# A helical minibinder on the surface of TsaE

The starting design is a 93-residue minibinder that lays its second and third helices against TsaE, a protein of tRNA threonylcarbamoyladenosine biosynthesis.

Target sequence: MEITYTIDQVDKVAKEILSNATSKTLFLYGNMGVGKTTLIKSLSKCIGSSDEVSSPTFSIVNEYETGTRTIFHFDLYRINDLEEAHNFGIEDYLYSNEWIIVEWPELIEPIAPKRFDRIDIELNEDNSRTLRLNFKPNLTEKRAKLNT

Starting design: GERAVRRVLAEFRREFDAELRRLLRRLPDPAGRAKVIRRGGRQLRIFLNLARYRLRRAARNPGISFRGVVAEMRLEFEQDILPKLRRLVRKYQ

Backbone model:
């Protein structure tokens, strides 16, 4: 799935993502300011939560209720390495059968579950966003991450 | 080293537990209290595990400021962890 949208269309995009997703684990890739948290707000609403959504920032994880399941919203931007993720127990969440939505997931790719959905968001020059669901990453970009 | 790490973590736990106890007095519903305790406890456990890792690393490595890590973790606790606990309690009031 690929869609180009403006930020005011994000609720429709969230519905399309959920219609096409194959898991409850969503890894969101994209630069600072591309609108990942805004999309997660719409995703959370579509899944069935009325909780206020914001970037976790220092707390690393926010939890949103849906009545039947929990949404765990991670922001790993401030996590330094995979060992820190292990130390706060992220694997318990990844295998919990709950909704798991991760911003800046690159660090935890080695421990990603067997099934997850990859969401790439790119900011275009005209301020629209292009979102790609389950596209393969660029090989050069992947090699650079592995070498750091 | 290790004693200093344990002291810092114990201080965070005491402060969290005191705030939680204070807030729970305003939450009469037993089901709501149980959810706050479970979710708040999870948030605290994540925070303490990260803080322990970073503080132990700083204690072993002279190149990392132990006081700097304490200050960073204190800021996170006050700006994010405690406010989230307060919001969580308000949700079930």
């Amino acid at each position: 799935m690929e869609i180009t949208y403006t930020i005011d269309q994000v609720d429709k995009v969230a519905k399309e993502i959920l219609s096409n997703a194959t898991s409850k684990t969503l890894f969101l890739y994209g630069n600072m300011g591309v609108g990942k948290t805004t999309l997660i707000k719409s995703l959370s609403k579509c899944i069935g939560s009325s909780d206020e959504v914001s970037s976790p920032t220092f707390s690393i994880v926010n939890e949103y209720e849906t009545g039947t399941r929990t949404i765990f919203h991670f922001d790993l931007y401030r996590i330094n390495d995979l060992e820190e993720a292990h130390n706060f127990g992220i694997e318990d969440y990844l295998y919990s059968n709950e909704w798991i939505i991760v911003e800046w997931p690159e660090l935890i790719e080695p421990i990603a579950p067997k099934r997850f959905d990859r969401i790439d968001i790119e900011l275009n020059e005209d301020n629209s966003r292009t979102l790609r669901l389950n596209f393969k990453p660029n090989l050069t970009e992947k090699r650079a991450k592995l070498n750091t | 080293g290790e004693r200093a790490v344990r002291r810092v973590l114990a201080e965070f736990r005491r402060e969290f537990d005191a705030e939680l106890r204070r807030l729970l007095r305003r939450l009469p519903d037993p089901a709501g209290r149980a959810k706050v305790i479970r979710r708040g406890g999870r948030q605290l456990r994540i925070f303490l595990n990260l803080a322990r890792y970073r503080l132990r690393r700083a204690a072993r490595n002279p190149g990392i400021s132990f006081r700097g890590v304490v200050a960073e973790m204190r800021l996170e606790f006050e700006q994010d962890i405690l406010p989230k606990l307060r919001r969580l309690v308000r949700k079930y009031q």

The binder's second helix runs from the target's strand residues Glu63 and Glu65, past the aromatic rings of Phe72, Phe88 and Tyr93, to an acidic stretch around Glu84. The third helix follows the target loop bearing Phe58 and Ser59 and reaches Asp51.

All structures and binding changes described here come from a computational model that assesses predicted interfaces, and none is measured. Each variant is compared with the template, the best design up to that point.

## The edges of the site

R39F, in the binder's second helix, leaves predicted binding about the same. Arg39 forms salt bridges with the target's Glu63 and Glu65 and a hydrogen bond to the Glu63 backbone. Phenylalanine only rests against Glu63, while the binder's Gln43 gains a hydrogen bond to the backbone of target Val61. The charge pairs appear dispensable here, or their loss is offset.

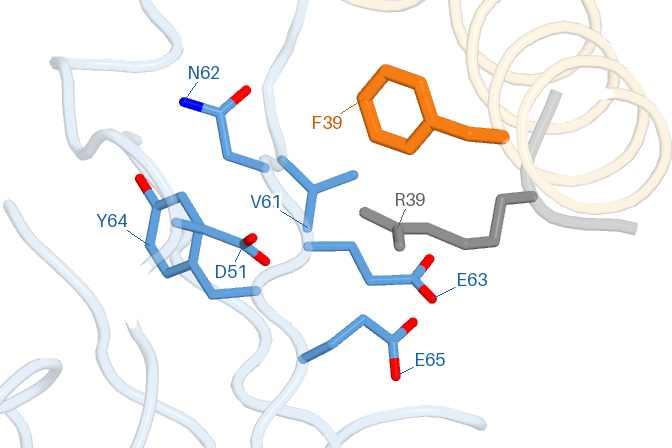
R39F near the target's Glu63 and Glu65, with the old side chain in gray, the new one in orange and target residues in blue. Each close-up shows one of several predicted models, with close polar atoms joined by dashes; some don't hold up in repeat predictions, and the text doesn't count them.

With E76K, in the third helix, the predicted affinity again hardly moves. Glu76 lies against the target's Phe58, whereas lysine only grazes Phe58 and Arg78. Neither charged side chain is a natural match for a nonpolar ring face, which may explain the indifference. The starting design remains the template.

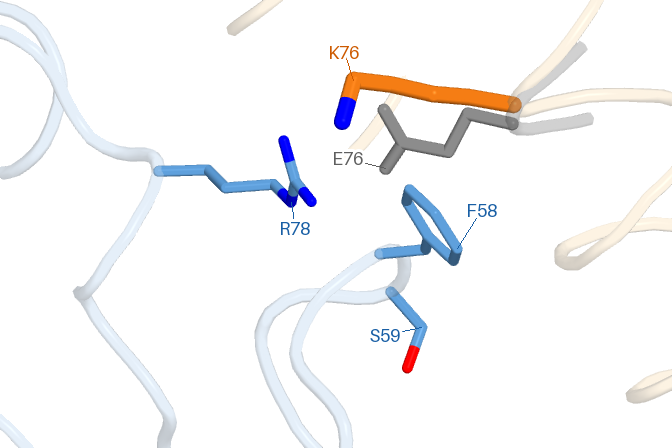
E76K beside the target's Phe58, Ser59 and Arg78.

The N49R variant is predicted to bind more tightly and becomes the template. Asn49, in the second helix, hydrogen-bonds to the backbone of the target's Asn87. The longer arginine lies against both Asn87 and Phe88, and probably helps by covering more surface on an acidic face. Elsewhere, the binder's Gln43 and Asp80 gain hydrogen bonds to the target's Val61 backbone and Thr57, respectively. The binder's Arg39 loses its salt bridge to Glu63, and its Leu50 loses touch with Ile60.

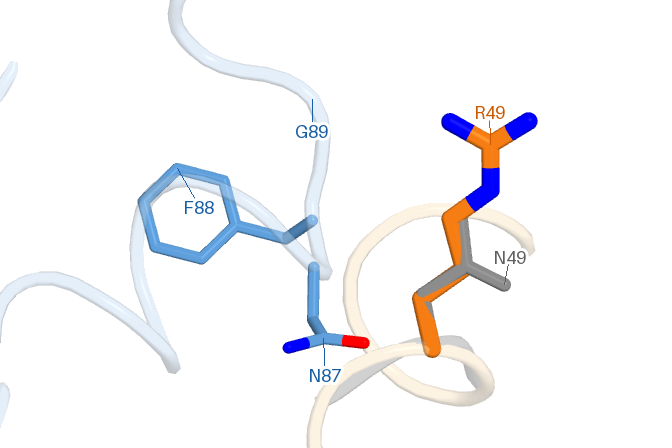
N49R with the target's Asn87, Phe88 and Gly89.

## The acidic strand

Weaker binding is predicted for R39A. In this template, Arg39 lies against the target's Glu63 and hydrogen-bonds to its backbone, but alanine scarcely reaches that residue. The neighbouring binder residue Arg38 also loses its salt bridges to Glu63 and Glu65, so the cost may reflect a wider loosening of this end of the helix.

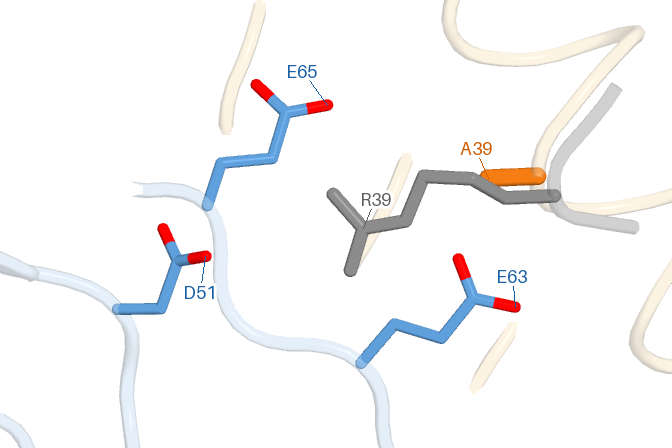
R39A opposite the target's Asp51, Glu63 and Glu65.

R39K makes no appreciable difference to predicted binding, and the template keeps its arginine. Lysine gives up the hydrogen bond to the target's backbone but touches both Glu63 and Glu65, forming a salt bridge with the latter. The binder's Asp80 meanwhile loses its bond to Thr57. One long, positive side chain seems to serve about as well as another.

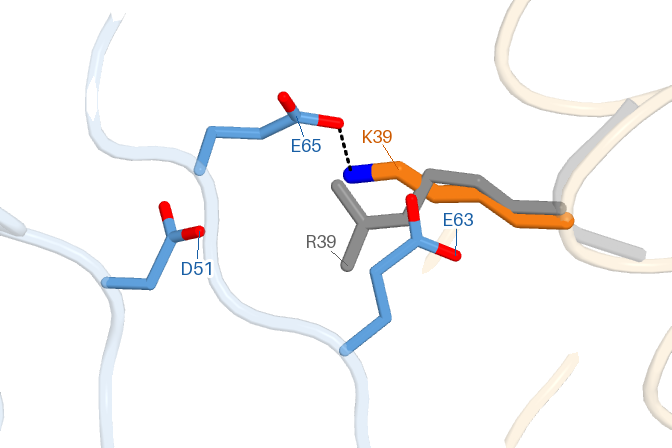
R39K with the target's Asp51, Glu63 and Glu65.

## The middle of the second helix

The L50M variant is predicted to bind more weakly. The binder's Leu50 sits against the target's Glu84, and methionine trades that contact for one with Ile60. Contacts appear elsewhere, including one between binder Ile46 and target Val61, without making up the difference. Branched leucine may fit this space better than the longer, more flexible methionine.

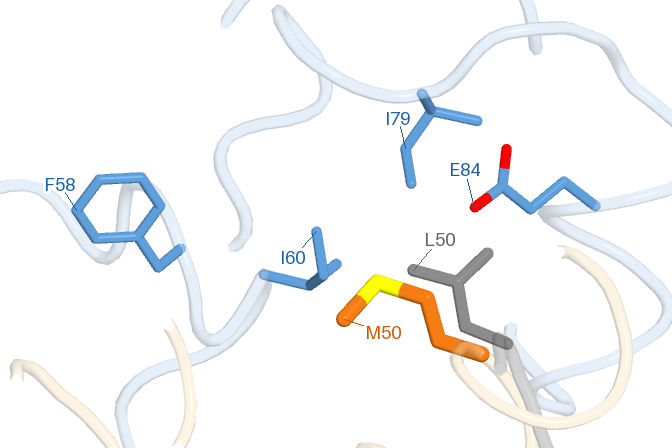
L50M among the target's Phe58, Ile60, Ile79 and Glu84.

L50Y is predicted to bind far more weakly. The model finds no reliable placement for the complex, so no new contacts can be set against leucine's contact with the target's Glu84. A plausible inference is that a rigid ring with a polar tip cannot fit here. Both replacements point to a position that is selective about shape, and Leu50 stays.

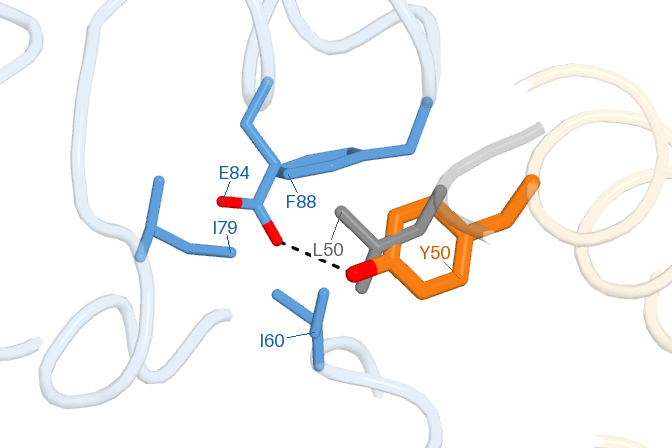
L50Y with the target's Ile60, Ile79, Glu84 and Phe88.

## The third helix and the target's loops

K91Y, near the binder's C-terminus, weakens predicted binding. Lys91 forms a salt bridge with the target's Asp51, whereas tyrosine hydrogen-bonds to the target's Ser50 and Asp51. The binder's Asp80 also loses its bond to Thr57. Neutral hydrogen bonds are apparently a poor substitute for a positive charge beside this carboxylate.

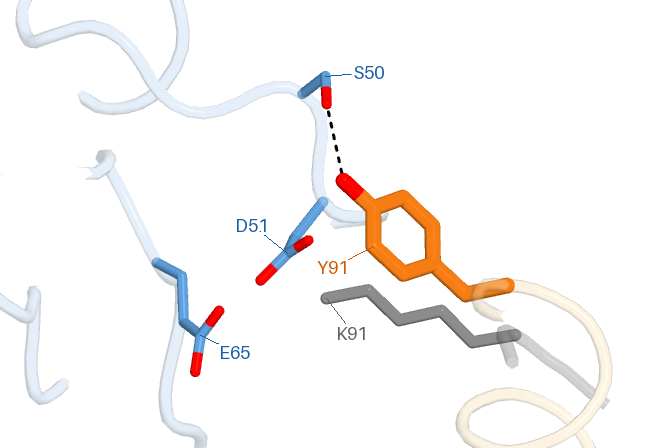
K91Y near the target's Ser50, Asp51 and Glu65.

For E76I the prediction is tighter binding, and the mutation joins N49R in the template. Isoleucine rests on the target's Phe58 just as glutamate does, but offers the ring a wholly nonpolar surface. Since reversing the charge has little effect, hydrophobic character is the likely advantage.

The rest of the interface adjusts too. The binder's Gln43 moves its hydrogen bond from the target's Val61 backbone to that of Ser59, Arg39 regains its salt bridge to Glu63, and Leu50 again touches Ile60. The links from binder Arg38 to Glu65 and from binder Asp80 to Thr57 are lost.

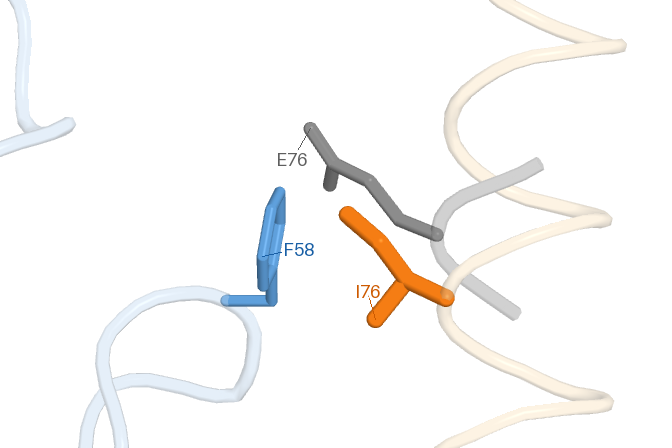
E76I against the target's Phe58.

## The second helix along the strand and aromatic patch

The Q43N variant is predicted to bind more weakly. The binder's Gln43 hydrogen-bonds to the backbone of the target's Ser59, while asparagine makes only a glancing contact with Val61. Both side chains end in an amide, but asparagine is one methylene shorter, which suggests that reach is what matters.

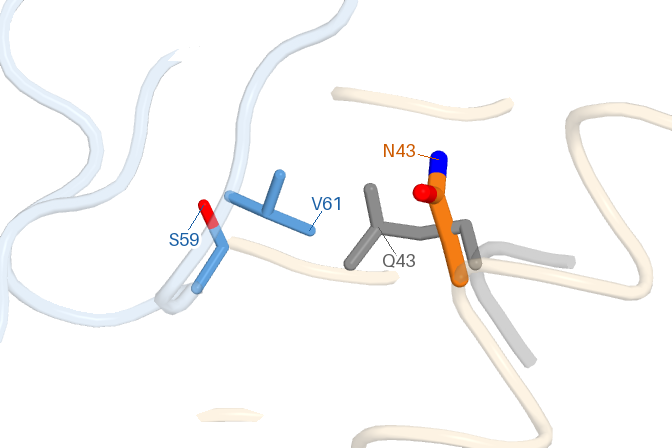
Q43N near the target's Ser59 and Val61.

R39A, now made in the template carrying E76I, is predicted to bind about as tightly as that template and is not kept. Arginine's salt bridges to the target's Glu63 and Glu65 and its backbone hydrogen bond all disappear, leaving alanine hardly touching Glu63. This time the binder's Arg38 loses no salt bridge, and Arg42 gains packing on Glu63 while leaving Tyr93. These neighbours may compensate, so the value of position 39 seems to depend on its surroundings.

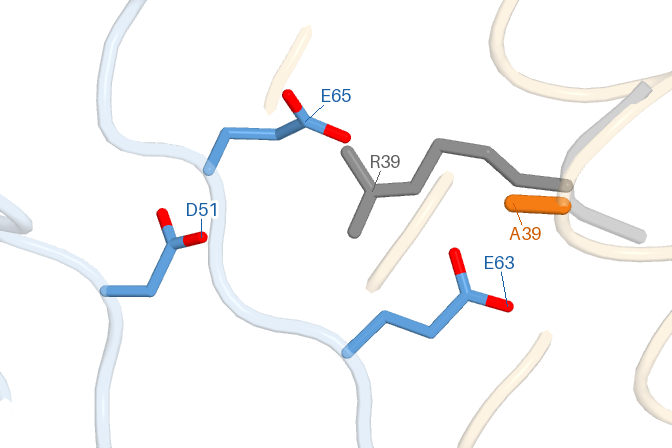
R39A with the target's Asp51, Glu63 and Glu65.

I46V gives tighter predicted binding and is carried forward. Valine touches the same target residues as isoleucine, namely Val61, Phe88 and Tyr93, so its own contacts do not explain the gain. The slightly smaller side chain may let the helix settle more comfortably on this hydrophobic patch. The binder's Arg38 also recovers its salt bridge to Glu65.

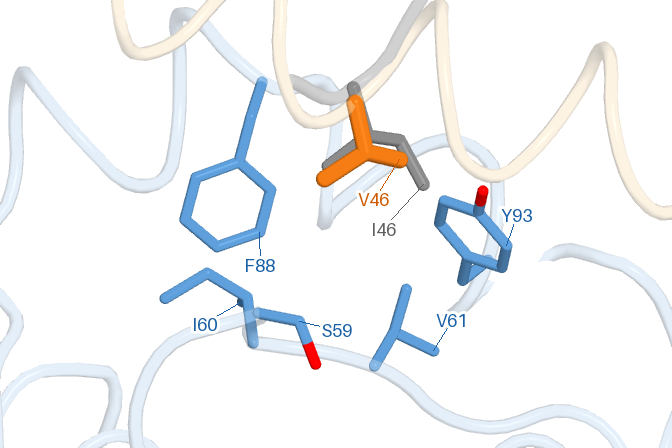
I46V among the target's Val61, Phe88 and Tyr93.

## The flanking arginines of the second helix

R54K causes a large drop in predicted affinity. The binder's Arg54 lies against the target's Glu84, forms a salt bridge with it and hydrogen-bonds to the backbone of Arg78. Lysine merely brushes Asn80 and Glu84. Because the charge is unchanged, the loss probably reflects arginine's longer reach and its flat guanidinium group, which can donate hydrogen bonds in several directions at once.

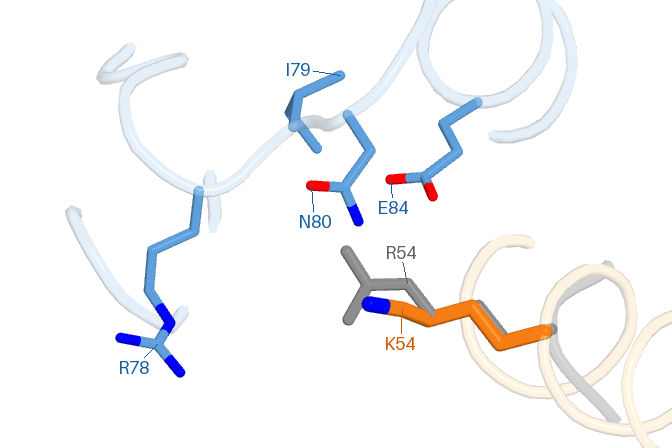
R54K with the target's Arg78, Asn80 and Glu84.

Much weaker binding is also predicted for R42Y. The binder's Arg42 combines a salt bridge to the target's Glu63 with packing against Phe72 and Tyr93. Tyrosine retains only the Phe72 contact, and the binder's Gln43 loses its hydrogen bond to Ser59. Arginine seems suited to this mixed site because it can lie along aromatic rings and still deliver a charge to the glutamate.

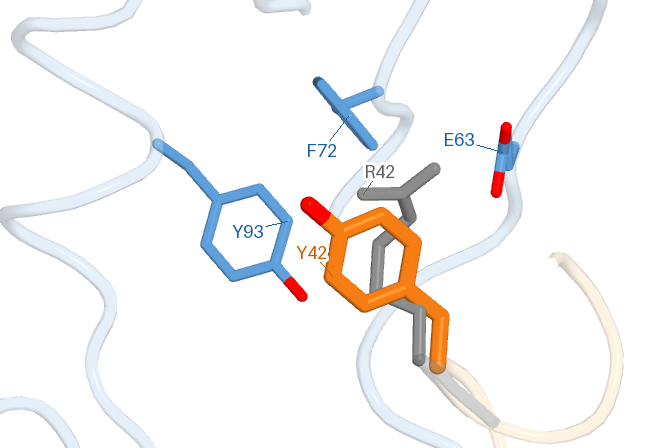
R42Y among the target's Glu63, Phe72 and Tyr93.

## The binder's loop and the face opposite Phe58

G63R has essentially no effect on predicted binding and is not adopted. The position lies in a binder loop, where neither glycine nor arginine keeps a steady contact with the target. Extra positive charge appears to offer little without a partner in reach.

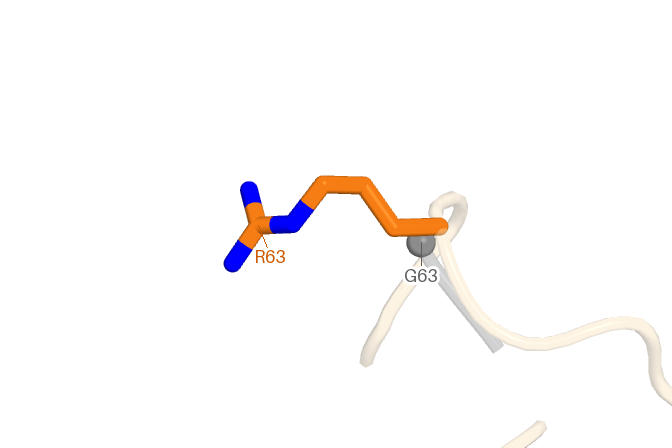
G63R, with no target residue close enough to be drawn.

The D80Y variant, in the third helix, is predicted to bind more tightly and becomes the template. Asp80 touches the target's Ser59 and hydrogen-bonds to both its side chain and its backbone. Tyrosine gives up these bonds and lies against Phe58, while the binder's Leu50 gains a contact with Ile79. Covering the ring alongside the binder's Ile76 is plausibly worth more than polar bonds that must compete with water.

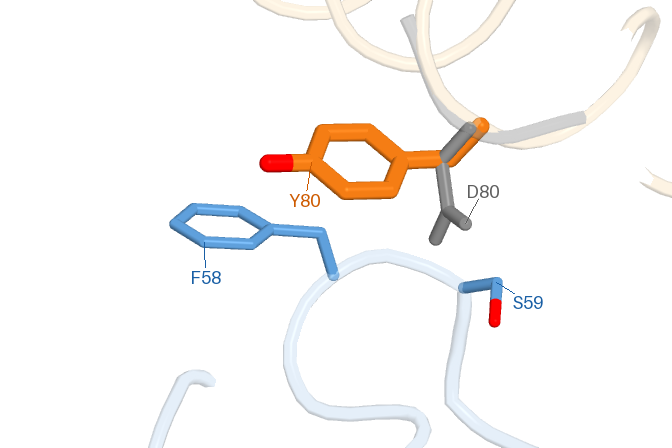
D80Y beside the target's Phe58 and Ser59.

## The assembled interface

The best design combines I46V, N49R, E76I and D80Y. It is predicted to bind far more tightly than the starting design, and its interface is modelled with confidence.

Final design: GERAVRRVLAEFRREFDAELRRLLRRLPDPAGRAKVIRRGGRQLRVFLRLARYRLRRAARNPGISFRGVVAEMRLIFEQYILPKLRRLVRKYQ

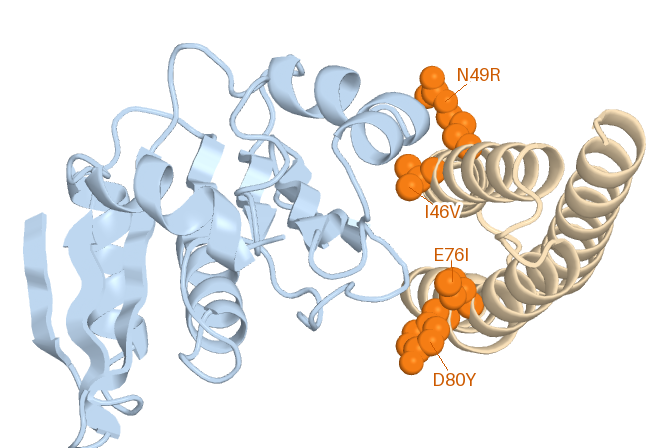
The final complex, with the target in pale blue, the binder in pale orange and the side chains that differ from the start as orange spheres.

## What TsaE asks of a binder

The predictions favor compact, branched hydrophobic side chains at the centre of the interface. The binder's Val46 meets the target's Ile60, Val61, Phe88 and Tyr93, and its Leu50 meets Ile60, Ile79 and Glu84. Methionine and especially tyrosine are disfavored at position 50. The target's Phe58 is best served by nonpolar or aromatic partners, here Ile76 and Tyr80, in preference to acidic ones.

Around this centre, the predictions favor long polar side chains with specific partners. The binder's Arg54 links the target's Glu84 to the Arg78 backbone, and its Arg42 joins Glu63 to Phe72. Lysine at 54 and tyrosine at 42 both carry large predicted costs. Position 49 prefers arginine over the target's Asn87 and Phe88, position 43 needs glutamine's reach to the Ser59 backbone, and position 91 does better with lysine than tyrosine beside Asp51.

Binder position 39 is more forgiving despite its salt bridges, although alanine can be costly in some settings, and added charge at loop position 63 brings no predicted gain. The substitutions to avoid are those that crowd the centre, shorten a polar side chain that just reaches its partner, or strip the positive charge from positions 42 and 91.